A tryptophan on one of the target's helices was the landmark of this binding site, offering a broad aromatic face amid hydrophobic side chains and charged neighbors. The target was a bacterial DNA alkylation repair protein, and the binder a three-helix miniprotein of 77 residues. All structures and outcomes here came from a prediction model and may not reflect real binding.

Target sequence: MARHPQPRRARASVVPFVYLLPDHINPAAIEASCLALIRRPERFAKTAVGWILREMSRHNELLVKQFLDRNIQYFSAESLNNAAKYFDKDTRSHYRALRRS

Starting binder: MSAEGMSEEEKREELRKLESELSELEDELSEKYGPPSPEEPMEMMEKMFKVIRKYPKEFQIAGIQFLLSFLLSLLNQ

Predicted complex (target, then binder):
Amino acid sequence: MARHPQPRRARASVVPFVYLLPDHINPAAIEASCLALIRRPERFAKTAVGWILREMSRHNELLVKQFLDRNIQYFSAESLNNAAKYFDKDTRSHYRALRRS
Amino acid sequence: MSAEGMSEEEKREELRKLESELSELEDELSEKYGPPSPEEPMEMMEKMFKVIRKYPKEFQIAGIQFLLSFLLSLLNQ
């Protein structure tokens, strides 16, 4: 069977970027999306969230810390290490301990 | 690189440009890997972040939100 040659724009990318200007970014939407991914069992989904949160911490460290505080039970050791990569040593140790508790 | 000093219209144009590049890459990756296959997600993410990091830091969060929507679409077939 041949590949699906249909336009992709109508399927996945429906939110106009004009509403996502820096002053209009909605942290709750980002949190909801990360939660939906981290709760999935697939290693890929957990790894992807780890990478995304690492990059998010360059922009909003508090948001990432709050997400970890609320959702640590869904993180693997791998996804947590990725998410916490740019945190200082004490903060990384705190979250590793929190995950194990 | 910074968005400081950009007018609101310049910011909107930069975001449209980012969205256009990510949409084109999404189409390319979907054709290469096919719609049902999540087996190469790290390559997809690396390519998406390569595009996102080209833009001023202030716009990169919008790119991250696009990427989250794309990933959810991939996994919620």
């Amino acid at each position: 069977m041949a590949r699906h040659p249909q336009p992709r724009r109508a399927r996945a990318s429906v939110v106009p970027f004009v509403y996502l200007l820096p002053d209009h970014i909605n942290p709750a939407a980002i949190e909801a999306s990360c939660l939906a991914l981290i709760r999935r069992p697939e290693r890929f989904a957990k790894t992807a969230v780890g990478w995304i949160l690492r990059e998010m911490s360059r922009h909003n460290e508090l948001l990432v810390k709050q997400f970890l505080d609320r959702n640590i039970q869904y993180f693997s050791a791998e996804s947590l290490n990725n998410a916490a990569k740019y945190f200082d040593k004490d903060t990384r140790s705190h979250y590793r301990a929190l995950r194990r508790s | 690189m910074s968005a400081e000093g950009m007018s609101e219209e310049e910011k909107r144009e930069e975001l449209r440009k980012l969205e256009s590049e990510l949409s084109e890459l999404e189409d390319e990756l979907s054709e290469k890997y096919g719609p049902p296959s999540p087996e190469e997600p790290m390559e997809m993410m690396e390519k998406m972040f390569k595009v996102i990091r080209k833009y001023p830091k202030e716009f990169q969060i919008a790119g991250i939100q696009f990427l989250l929507s794309f990933l959810l679409s991939l996994l919620n077939q």

At the start, the binder's second helix covered that tryptophan, W51. Its first helix lay against target F17 and L21, while its third ran from target H59 past I30 and L37 to R40. Each variant was built from, and compared with, the best design so far, called the reference. Mutations always refer to the binder.

## Variant 1: S30G and K57M

With S30G and K57M, predicted binding was about equal to that of the reference, which stayed in place. Position 30, in the first helix, had no steady target contact either way. In the third helix, K57 had hydrogen-bonded to the backbone of target R58. Methionine instead rested against target R58 and H59 and bonded to H59 through its own backbone, apparently an even trade.

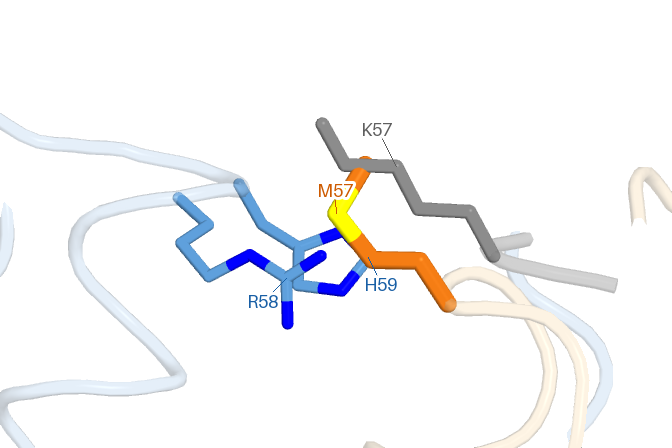
K57M beside target R58 and H59, with the old side chain in gray, the new one in orange and target residues in blue. Dashes in these pictures mark polar contacts in a single prediction; some don't hold up in repeat predictions, and the text doesn't count them.

## Variant 2: S30I and M45F

Relative to the reference, S30I and M45F made the modelled interaction neither stronger nor weaker, and were not kept. Position 30 again stayed clear of the target. In the second helix, M45 had touched target A48, W51 and I52. Phenylalanine kept A48 and W51 but lost I52, suggesting that this hydrophobic patch tolerated a ring without rewarding it.

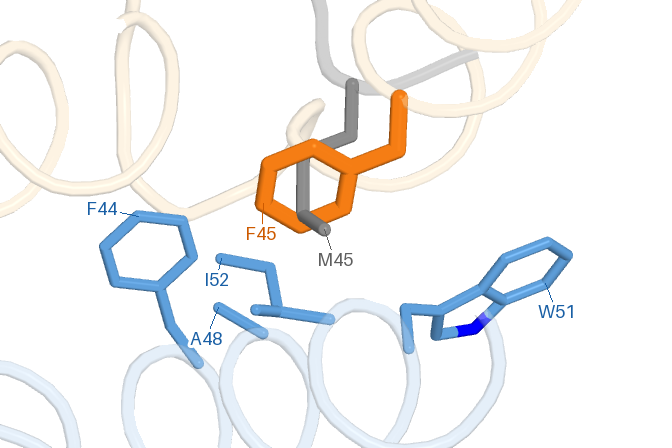
M45F with target F44, A48, W51 and I52.

## Variant 3: E19L and L75A

Once E19L and L75A were made, the predicted interaction was strengthened, and this variant became the reference. In the first helix, E19 had lain against target F17. Leucine reached both F17 and L20, plausibly suiting those greasy side chains better than a carboxylate did. Near the end of the third helix, alanine gave up leucine's contact with target F44 but stayed against R40, adding a backbone hydrogen bond to it. Binder K11 also gained a salt bridge to target D23. Neither mutation was tested alone, so they shared the credit.

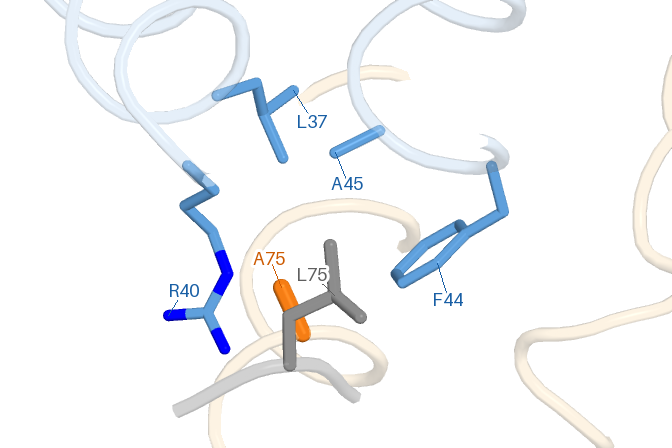
L75A with target L37, R40, F44 and A45.

## Variant 4: K11F and R16F

For K11F and R16F, both in the first helix, the verdict was poorer predicted binding, so the reference stood. Phenylalanine at 11 exchanged the salt bridge with target D23 for contact with P22, and phenylalanine at 16 left target F17 for V14 and V18. The binder shifted its pose, so the new rings may have found partners at the expense of the existing fit.

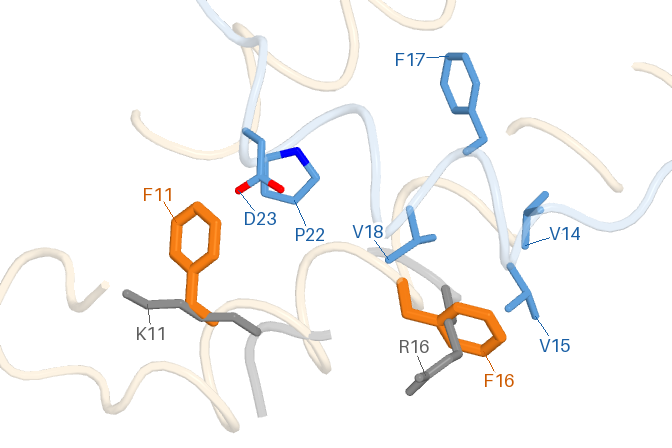
R16F and K11F with target V14, V15, F17, V18, P22 and D23.

## Variant 5: P35R and M45F

The computed binding of P35R with M45F roughly matched that of the reference, and the pair was set aside. Loop residue P35 had made no steady contact, whereas arginine brought a positive charge near target R40. Phenylalanine at 45 again lost target I52, this time touching F44 and T47 as well as A48 and W51. Binder K11 lost its salt bridge too, hinting that the bridge was dispensable.

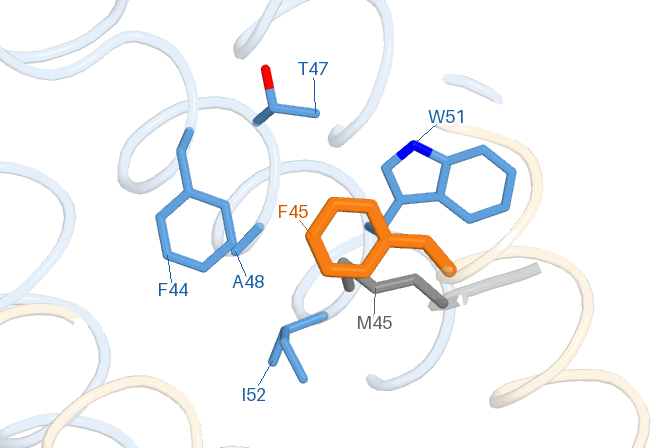
M45F with target F44, T47, A48, W51 and I52.

## Variant 6: I64N and A75G

Compared with the reference, I64N and A75G made the predicted interaction far weaker and were discarded. The model could not place the binder with confidence, leaving no new contacts to read. In the third helix, I64 had nestled against target I52, E55 and M56, a largely hydrophobic spot ill suited to polar asparagine. Glycine, replacing the alanine beside target R40, could also have loosened the helix end.

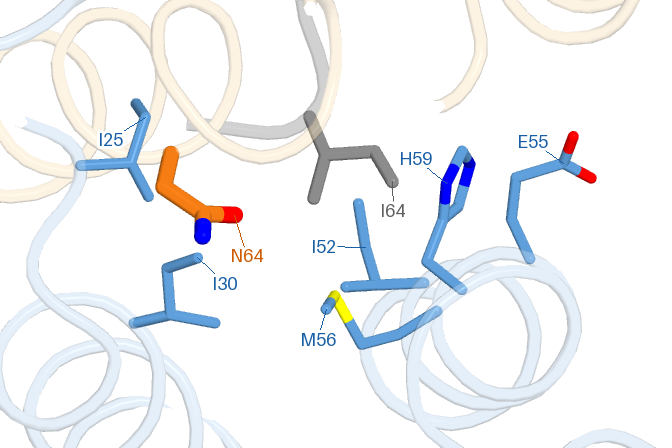
I64N laid onto the reference's pose, with target I25, I30, I52, E55, M56 and H59.

## Variant 7: S69N and A75S

After S69N and A75S, the modelled interaction was preserved at about the same level, and the reference was retained. In the third helix, S69 had only grazed target S13 and V15, while asparagine made fuller contact with V15. Serine at 75 kept alanine's contact and backbone hydrogen bond with target R40, as might be expected of a bond that needs no particular side-chain group.

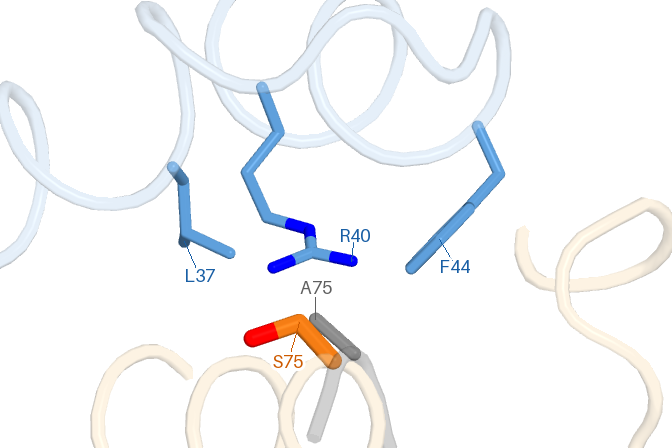
A75S with target L37, R40 and F44.

## Variant 8: L15Q and I61L

The outcome for L15Q and I61L was much poorer predicted binding, and neither was carried forward. From the first helix, L15 had pressed against target F17, L20 and L21, but polar glutamine merely brushed L21 and P22. In the third helix, leucine at 61 kept target I25 and H59 but lost isoleucine's contact with M56. Both changes thinned the hydrophobic contact, and either could have mattered.

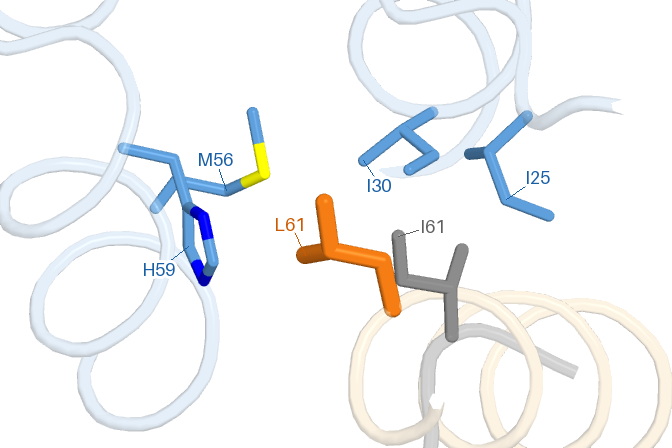
I61L with target I25, I30, M56 and H59.

## Variant 9: L71F and L72F

With L71F and L72F in the third helix, predicted binding fell far below that of the reference, which was kept. L71 had touched target L37, A48 and I52, and its replacement reached only A48. L72 had touched target S33 and L37, and its replacement reached only A36. Larger side chains thus made less contact, probably because flat, rigid rings fitted poorly around target L37.

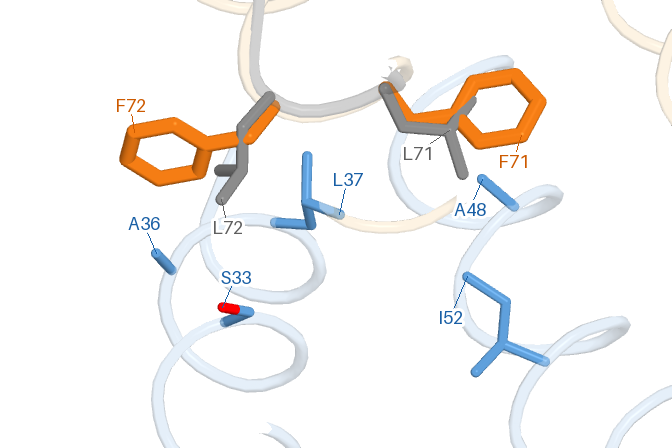
L71F and L72F with target S33, A36, L37, A48 and I52.

## Variant 10: Q60E and I61F

Against the reference, Q60E and I61F made the computed interaction weaker and were dropped. Q60, in the third helix, had hydrogen-bonded to target R58 and H59. Glutamate kept the H59 bond and formed a salt bridge with R58, but also approached the like-charged E55. Phenylalanine at 61 retained target I25, M56 and H59, while nearby binder I64 lost target I52 and M56. Repulsion or crowding may have outweighed the new bridge.

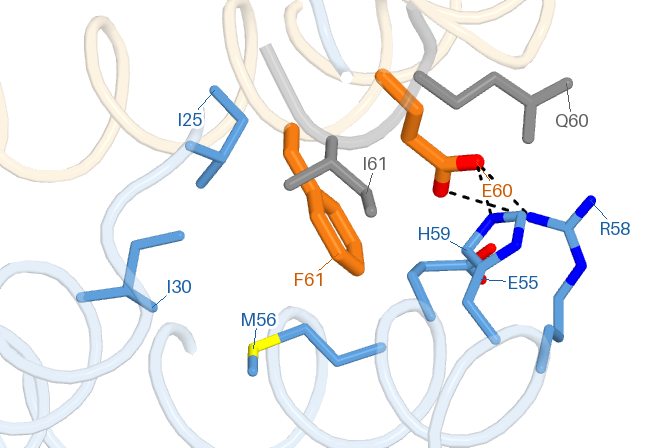
I61F and Q60E with target I25, I30, E55, M56, R58 and H59.

## Variant 11: P35D and I61M

Once P35D and I61M were introduced, the predicted interaction was undermined, and the reference held. Loop position 35 had no steady target contact before or after, and methionine at 61 touched target I25, M56 and H59 just as isoleucine had. Elsewhere, binder M45 lost target I52 and binder I64 lost target M56. The mutated residues' own contacts did not explain the result.

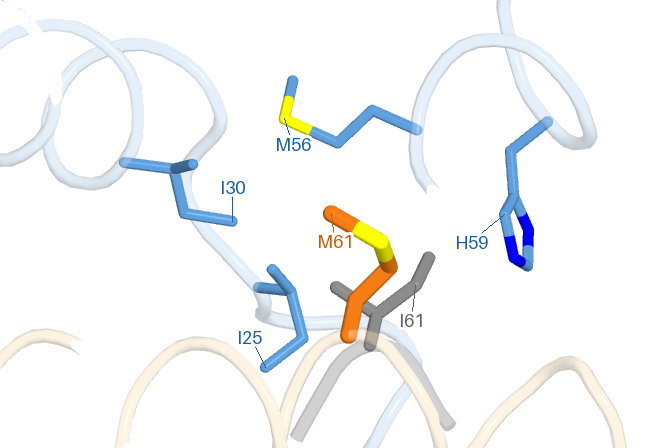
I61M with target I25, I30, M56 and H59.

## Variant 12: P41I and I61M

The verdict on P41I with I61M was improved predicted binding, making this the new reference. Early in the second helix, P41 had touched target F44, and isoleucine extended that hydrophobic contact to A48. Methionine at 61 again kept target I25, M56 and H59. Since I61M had also appeared in the preceding variant, the contrast seemed to lie in its partner mutation, though P41I was never tested alone.

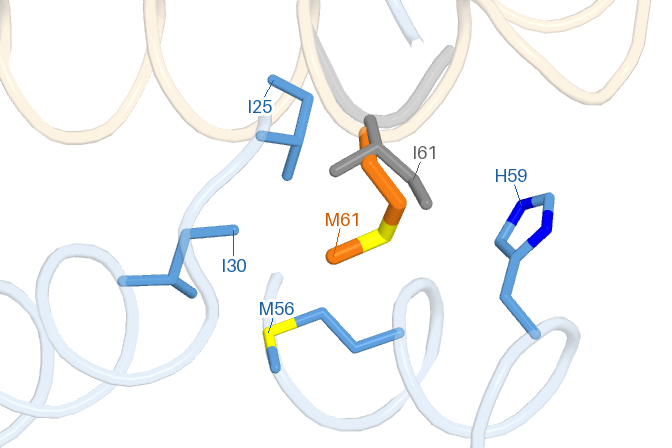
I61M, here paired with P41I, with target I25, I30, M56 and H59.

## Variant 13: S20E and F49M

Predicted binding for S20E and F49M was worse than for the reference, so both were left behind. Position 20, in the first helix, made no steady target contact in either form. In the second helix, F49 had spanned target W51, I52 and E55, whereas methionine reached only E55. Losing a ring against the tryptophan was a plausible cause, although S20E could have contributed.

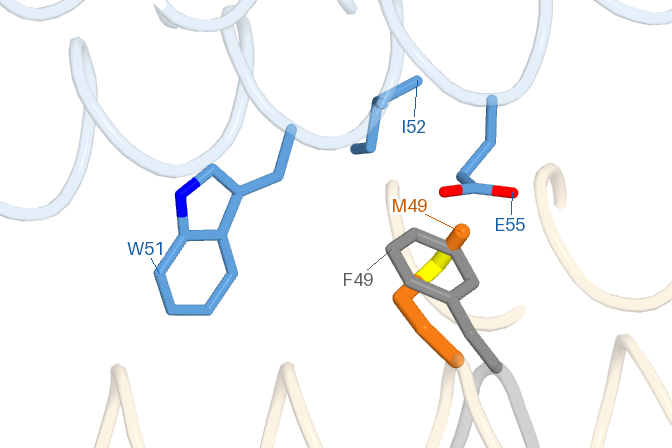
F49M with target W51, I52 and E55.

## Variant 14: S69R and S73K

Relative to the reference, S69R and S73K weakened the modelled interaction and were not adopted. In the third helix, S69 had rested against target A12, and S73 had skimmed target A10 and R11. Neither replacement found a steady partner. Long, positive side chains were probably a poor match for this arginine-rich stretch of the target.

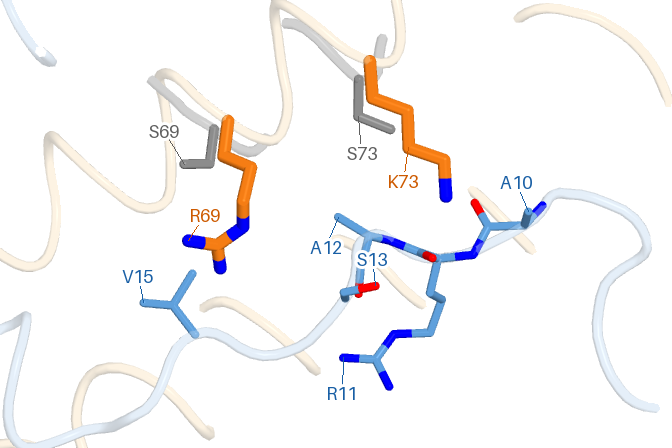
S69R and S73K with target A10, R11, A12, S13 and V15.

## Variant 15: E8P and S20E

With E8P and S20E in place, the predicted interaction was diminished, and the reference remained. Binder E8 had sat near the like-charged target D23. Proline removed that pairing but scarcely reached target L21, and position 20 again made no steady contact. Binder R12 lost target F17 and binder L19 lost target L20, perhaps because proline, which lacks a backbone amide hydrogen, disturbed the first helix.

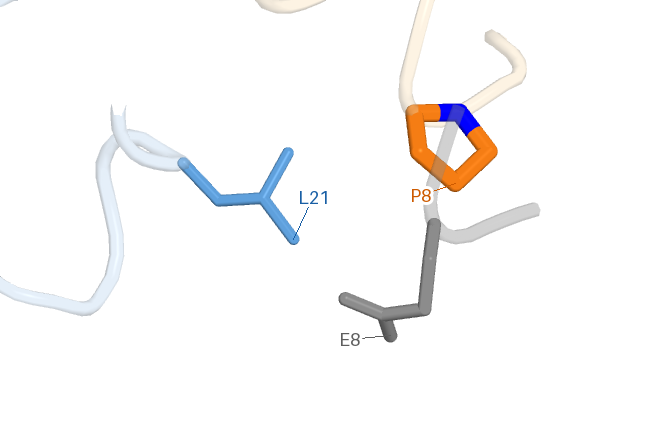
E8P beside target L21.

## Variant 16: K11I and F59L

The result of K11I and F59L was far poorer predicted binding, and the reference was unchanged. In the first helix, isoleucine gave up the salt bridge to target D23. In the third, leucine gave up phenylalanine's contact with target P22. Neither gained a steady partner, the pose shifted, and binder R12 and L15 both lost target F17. Because the bridge had vanished harmlessly in variant 5, the wider rearrangement seemed the likelier cause.

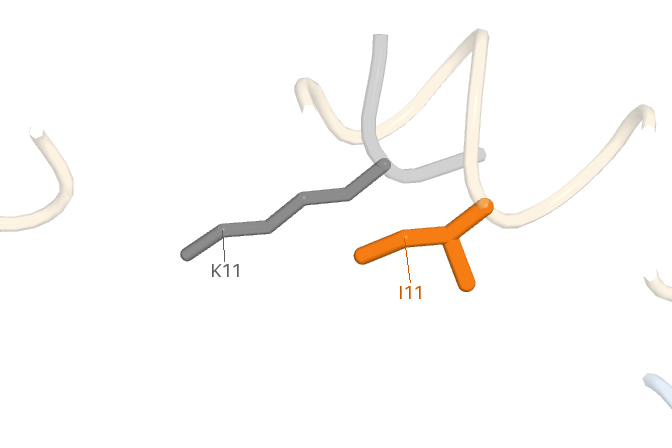
K11I with the reference binder laid onto the variant's pose, where no target residue was close enough to draw.

## What the predictions favored

The best design was variant 12, carrying E19L, P41I, I61M and L75A. Its interface was modelled with confidence, and its predicted binding was far better than that of the starting binder.

Final binder: MSAEGMSEEEKREELRKLLSELSELEDELSEKYGPPSPEEIMEMMEKMFKVIRKYPKEFQMAGIQFLLSFLLSLANQ

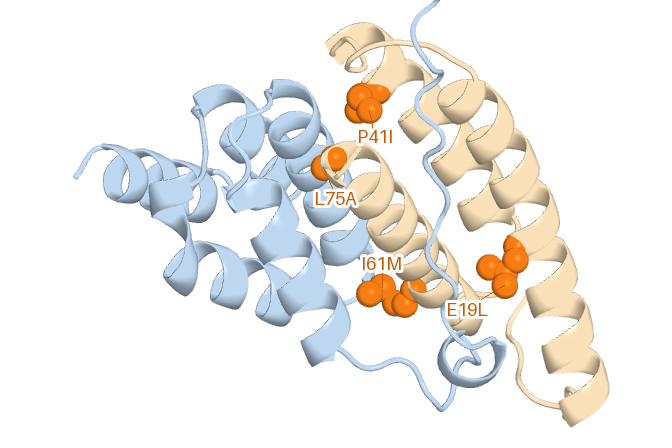
The final complex, with the target in pale blue, the binder in pale orange and side chains that differ from the start as orange spheres.

The predictions favored hydrophobic coverage from all three helices, though paired mutations made each assignment an inference. In the first helix, that meant leucines at 15 and 19 against target F17 and L20. In the second, it meant isoleucine at 41 over target F44 and A48, with methionine or phenylalanine at 45 and an aromatic ring at 49 against target W51. In the third, it meant isoleucine or methionine at 61 and isoleucine at 64 around target M56, and leucines at 71 and 72 around target L37. Polar contacts completed the edges, with binder Q60 bonding to target H59 and a small alanine or serine at 75 offering its backbone to target R40.

The predictions argued against polar residues at binder positions 15 and 64, rings at 71 and 72, and positive charges at 69 and 73. They also disfavored variants that replaced K11 together with R16 or F59 and shifted the pose. Above all, they favored side chains that extended the existing hydrophobic contact without displacing it.